A glutamate near the N terminus marks this site on an AraC family transcriptional regulator from Clostridioides difficile, its acidic side chain set among the aliphatic residues of a helix. The binder is a 126-residue nanobody, numbered sequentially rather than by an antibody scheme. All structures and binding effects described here are computed, not measured.

Target sequence: MDNNLITIEKTLDYIEKHLLDEMLDLNVISKEIGYSKYHLHRMFTSVVGFSVHNYIQRRRLTEAARMLIFTEKPNY

Starting nanobody: QVQLQESGGGLVQAGGSLRLSCAASERTFSLNAMGWFRQGPGKEREFAAAIRWITGKTYYADSVKGRFTISRDNDKNTVYLQMNSLKPDDTAVYYCAALDIFSSIKSFPRGEVDYWGQGTQVTVSS

That glutamate, target Glu9, initially faces CDR2, where binder Arg52, Thr55 and Lys57 gather around it. In CDR3, Phe102 rests against target Phe50, Tyr55 and Arg58, and Glu112 pairs with target Arg66.

## Step 1: Thr55Ile

Carrying Thr55Ile, the binder is predicted to bind better than the starting design. Threonine hydrogen-bonds to target Glu9, whereas isoleucine only leans on it, and binder Arg52 also loses its salt bridge to Glu9. Nonpolar contact with this helix seems worth more than those polar links. This design becomes the incumbent.

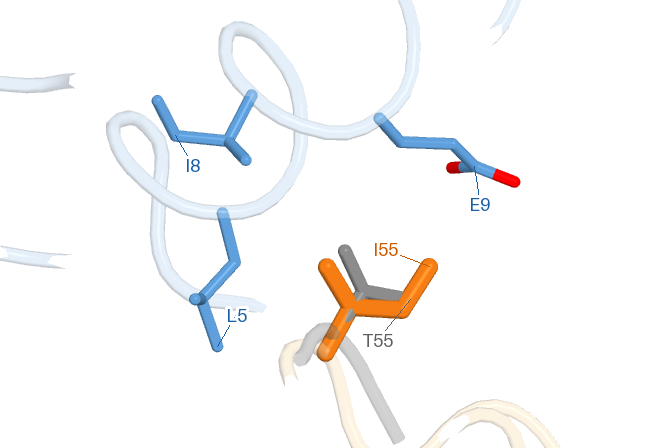
Thr55Ile beside target Leu5, Ile8 and Glu9, with the old side chain gray, the new one orange and target residues blue. Throughout, dashed lines are the polar contacts of just the one model drawn; the text counts only contacts that most of the models share.

## Step 2: Val113Pro

Val113Pro is a predicted improvement on the incumbent and is kept. Neither side chain at this CDR3 position holds a contact with the target, although binder Ile54 now reaches target Leu12. Proline restricts the backbone, so it may help indirectly by steadying the loop.

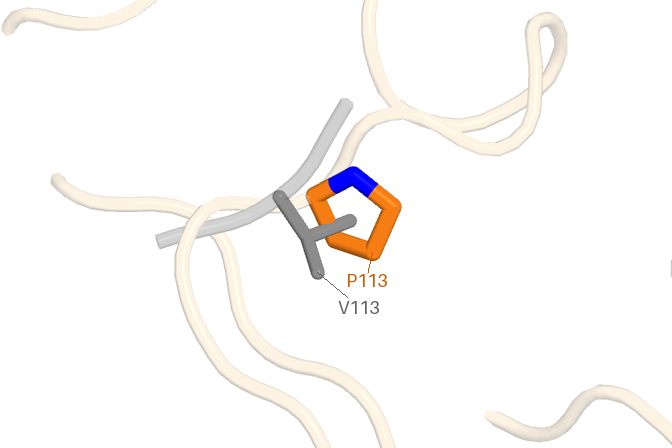
Val113Pro, with no target residue near enough to draw.

## Step 3: Ile55Thr/Lys106Thr

Ile55Thr/Lys106Thr weakens modelled binding and is dropped. In the incumbent, Ile55 touches target Met1, Ile8 and Glu9; threonine keeps only Glu9, with the hydrogen bond restored. Position 106 in CDR3 has no lasting target contact either way. The lost nonpolar contact is a plausible cause, though the swaps are not separated here.

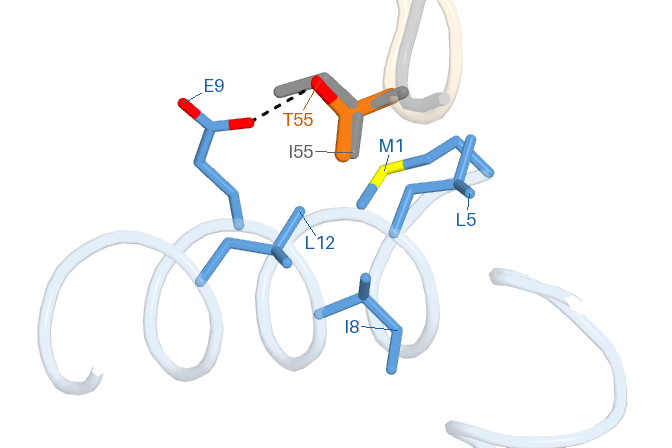
Ile55Thr among target Met1, Leu5, Ile8, Glu9 and Leu12.

## Step 4: Phe102Leu

Phe102Leu sharply lowers predicted affinity, and the incumbent stands. Leucine still meets target Phe50, Tyr55 and Arg58, and the backbone hydrogen bond to Arg59 survives. Elsewhere, binder Ile54, Ile101 and Glu112 let go of target Leu12, Phe50 and Arg66, respectively. A flat ring probably fills this aromatic patch in a way that a smaller, branched side chain cannot.

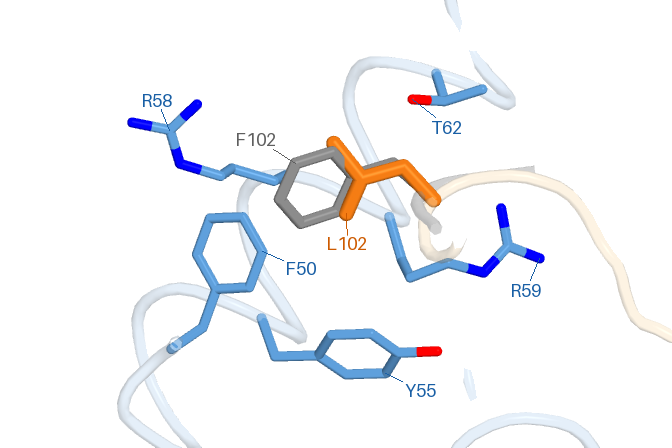
Phe102Leu against target Phe50, Tyr55, Arg58, Arg59 and Thr62.

## Step 5: Arg52Tyr/Phe102Gln

The Arg52Tyr/Phe102Gln mutant is expected to bind far less avidly than the incumbent and is discarded. It removes the charge that pairs with target Asp13 and replaces the ring at 102 with a polar amide. The variant cannot be placed reliably on the target, so its contacts, and each swap's share of the loss, are unknown.

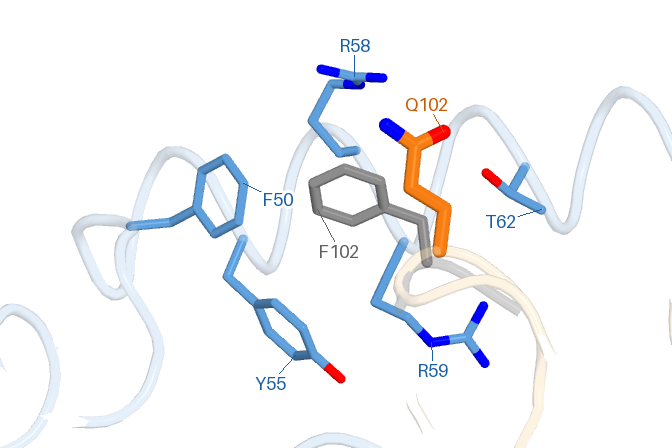
Phe102Gln, laid onto the earlier design's pose, near target Phe50, Tyr55 and Arg58.

## Step 6: Ser30Gly/Ile55Thr

With Ser30Gly/Ile55Thr, the binder is computed to bind worse than the incumbent, so neither swap is kept. Position 30 in CDR1 has no stable target partner before or after. Thr55 again trades target Met1 and Ile8 for a hydrogen bond to Glu9. A new contact between binder Phe29 and target Phe50, and the return of binder Arg52 to Glu9, apparently do not compensate.

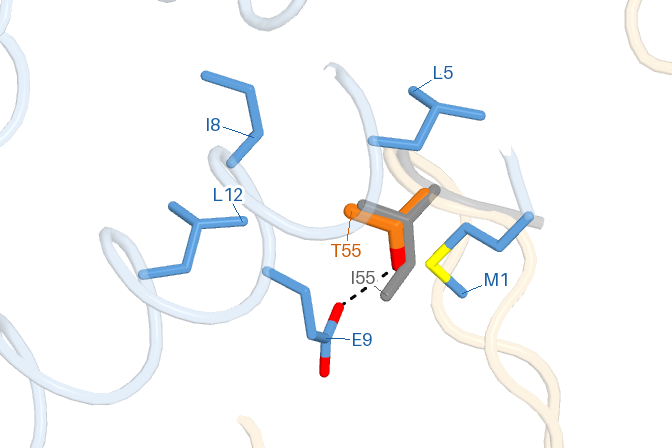
Ile55Thr, with target Met1, Ile8 and Glu9 among its neighbours.

## Step 7: Ile105Asn

Ile105Asn is a large predicted regression from the incumbent and is rejected. Ile105 in CDR3 only grazes target Glu16, yet the asparagine variant has no dependable binding orientation. So faint a contact does not explain the loss; the isoleucine may instead support the shape of the loop.

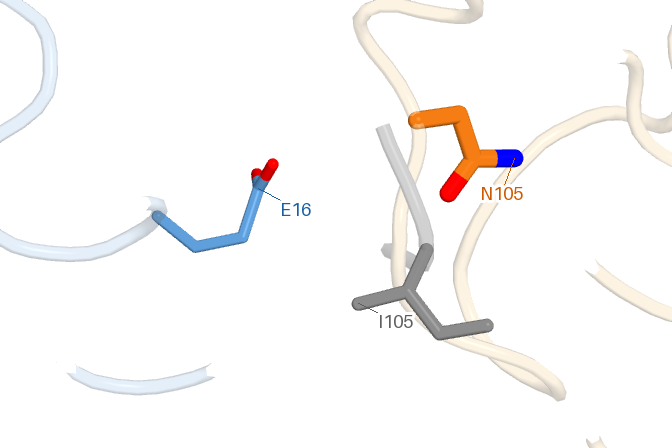
Ile105Asn, superimposed on the earlier design's pose, beside target Glu16.

## Step 8: Ile55Tyr/Phe102Asp

Ile55Tyr/Phe102Asp greatly weakens predicted binding and is set aside. No credible complex emerges from which to read new contacts. Aspartate offers a small, charged group where a ring lay against target Phe50 and Tyr55, and tyrosine may be too bulky beside target Ile8 and Glu9. Either swap or both could be responsible.

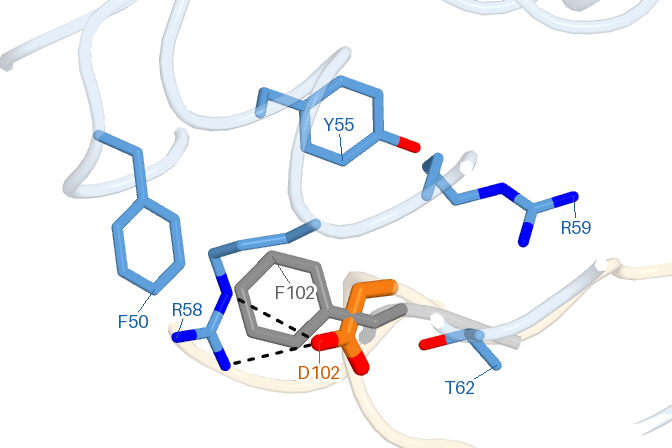
Phe102Asp with target Phe50, Tyr55, Arg58, Arg59 and Thr62.

## Step 9: Lys57Arg

Lys57Arg leaves computed affinity about as it is. Both side chains form a salt bridge with target Glu9. Arginine also lies against target Met1 and Glu9, while binder Ile54 loses target Leu12. Either positive residue appears to serve, and the incumbent keeps its lysine.

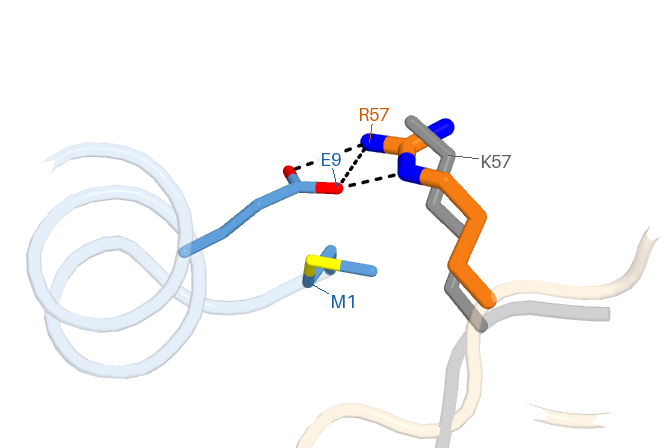
Lys57Arg next to target Met1 and Glu9.

## Step 10: Ile55Thr/Pro109Leu

The Ile55Thr/Pro109Leu mutant is predicted to bind much less avidly than the incumbent and goes no further. Thr55 gives up target Met1 and Ile8, and binder Ile54 and Ile101 slip off target Leu12 and Phe50. Position 109 makes no steady contact in either form. Since the drop exceeds those in steps 3 and 6, losing the proline may also unsettle CDR3.

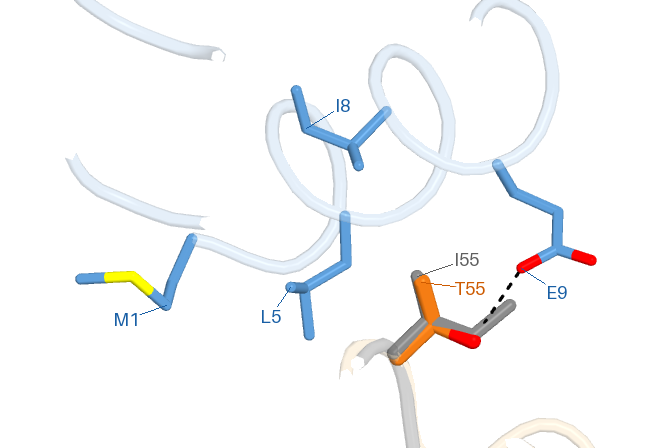
Ile55Thr facing target Met1, Leu5, Ile8 and Glu9.

## Step 11: Glu112Lys

Carrying Glu112Lys, the binder is modelled to bind much like the incumbent, which stays in place. The salt bridge to target Arg66 disappears, and lysine finds no replacement partner. Tolerance of a full charge reversal suggests that this pairing contributes little, as is common for salt bridges exposed to water.

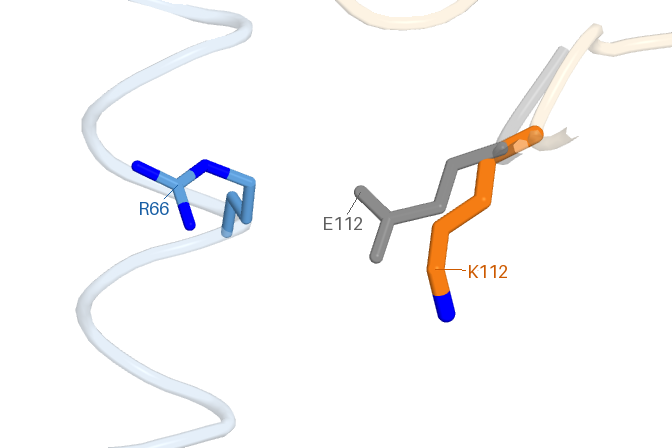
Glu112Lys near target Arg66.

## Step 12: Ile105Glu/Lys106Thr

Ile105Glu/Lys106Thr is a steep computed regression and is not retained. The original pair offers only a light touch from Ile105 on target Glu16, and the variant has no trustworthy placement. The new glutamate might repel Glu16, but neutral asparagine also fares badly, so loss of the hydrophobic side chain is the simpler inference. A contribution from Lys106Thr cannot be excluded.

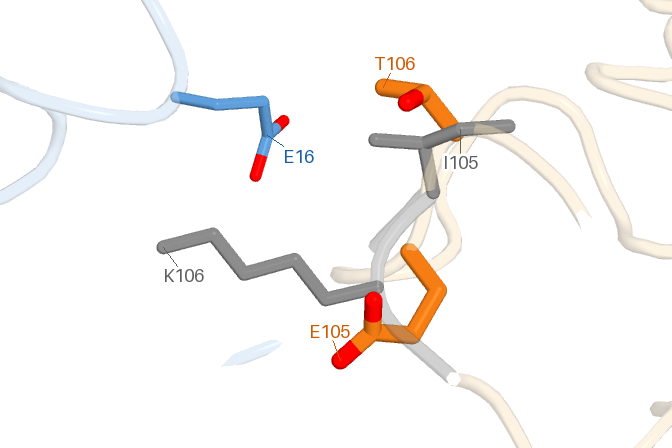
Ile105Glu/Lys106Thr alongside target Glu16.

## Step 13: Leu99Ala/Lys106Thr

Leu99Ala/Lys106Thr severely weakens modelled binding, leaving the incumbent unchanged. Neither CDR3 position engages the target steadily, before or after. Binder Arg52 and Ile105 gain contacts with target Glu9 and Glu16, while Ile54 loses target Leu12. These shifts do not account for the result, which may reflect poorer packing within the nanobody.

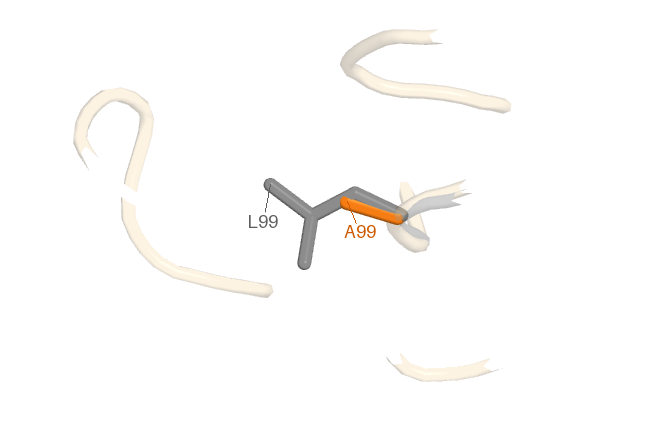
Leu99Ala, with no target residue within drawing range.

## Step 14: Asn32Gly/Ser104Arg

Asn32Gly/Ser104Arg improves predicted affinity, and both swaps enter the incumbent. Ser104 hydrogen-bonds to target Glu16; the longer arginine instead forms a salt bridge with target Glu63, despite the nearby positive charges of Arg59 and Arg66. Binder Ile101 gains a backbone hydrogen bond to target Tyr55, Ile105 settles against target Glu16, and Glu112 loses its salt bridge. Position 32 in CDR1 has no regular target contact either way. The Glu63 pairing is an attractive explanation, but neither swap is tested alone.

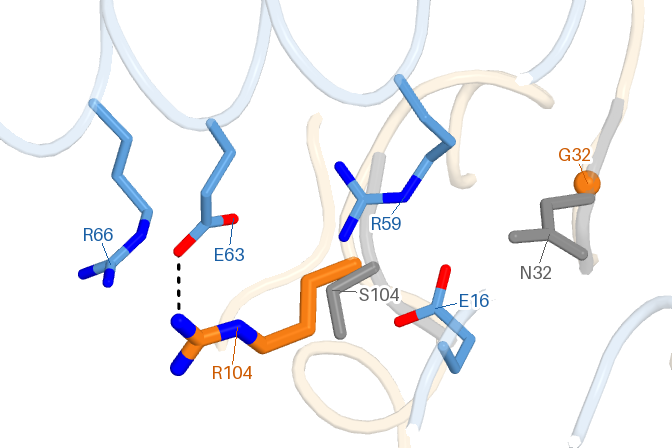
Asn32Gly/Ser104Arg with target Glu16, Arg59, Glu63 and Arg66.

## Step 15: Phe102Tyr

The Phe102Tyr mutant is expected to bind less avidly than the new incumbent, so phenylalanine stays. Tyrosine preserves the existing contacts and adds packing against target Arg59, so the contacts alone do not explain the decline. Its hydroxyl may crowd the patch or shed water without finding a hydrogen-bond partner.

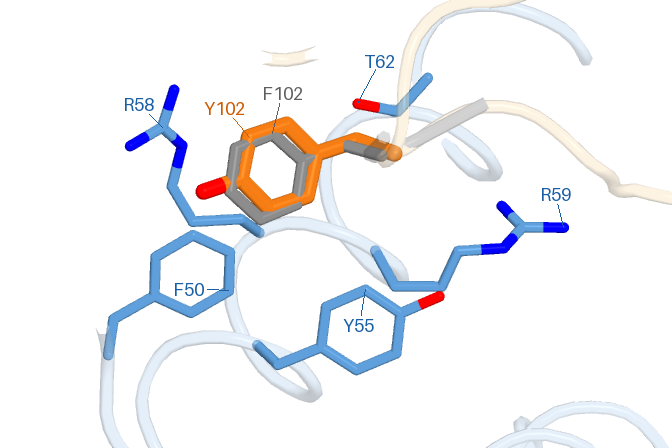
Phe102Tyr amid target Phe50, Tyr55, Arg58, Arg59 and Thr62.

## Step 16: Ile55Thr

With Ile55Thr alone, the binder is predicted to bind worse than the incumbent, and isoleucine is retained. Threonine loses target Ile8 while hydrogen-bonding to Glu9, which also gains a salt bridge from binder Arg52 and a hydrogen bond from binder Tyr59. As in step 1, a richer polar network seems not to repay the lost hydrophobic surface.

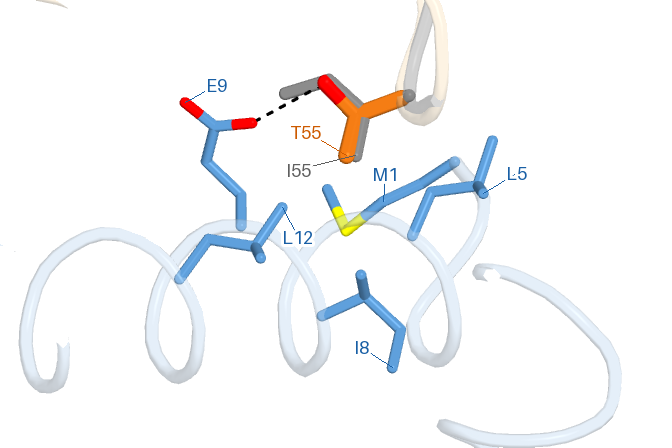
Ile55Thr shown with target Met1, Leu5, Ile8, Glu9 and Leu12.

## The resulting design and the target's preferences

The best design overall is Asn32Gly/Thr55Ile/Ser104Arg/Val113Pro. It is predicted to bind far better than the starting nanobody, with moderate confidence in the modelled interface.

Final sequence: QVQLQESGGGLVQAGGSLRLSCAASERTFSLGAMGWFRQGPGKEREFAAAIRWIIGKTYYADSVKGRFTISRDNDKNTVYLQMNSLKPDDTAVYYCAALDIFSRIKSFPRGEPDYWGQGTQVTVSS

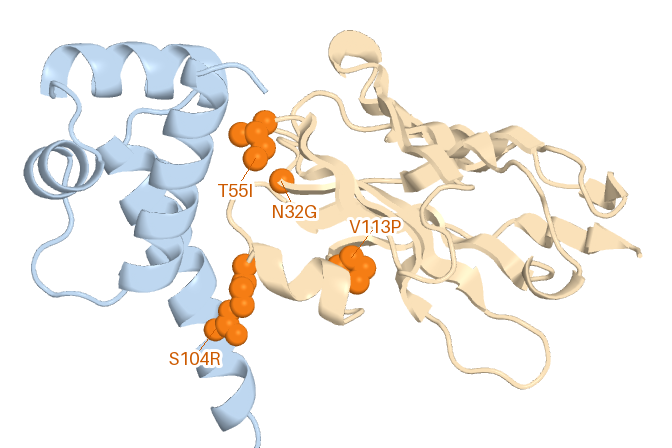
The whole final complex, with the target pale blue, the binder pale orange and side chains that differ from the start as orange spheres.

The predictions favor phenylalanine at binder position 102, set against target Phe50, Tyr55 and Arg58 with Ile101 alongside. Tyrosine is worse there and leucine far worse, as are the double swaps containing glutamine or aspartate. In CDR2, they favor isoleucine over threonine at 55, against target Ile8 and Glu9. Nearby, Ile54 covers target Val48, Arg52 pairs with target Asp13, and either lysine or arginine at 57 pairs with Glu9.

They also favor Arg104 reaching target Glu63, at least together with Gly32, and proline at 113, while the charge at 112 appears to matter little. Polar replacements for Ile105 are best avoided, and Leu99, Lys106 and Pro109 warrant caution, although these change only in combination. Overall, the modelled target prefers well-fitted nonpolar side chains to extra hydrogen bonds, and is sensitive to CDR3 residues that scarcely meet it.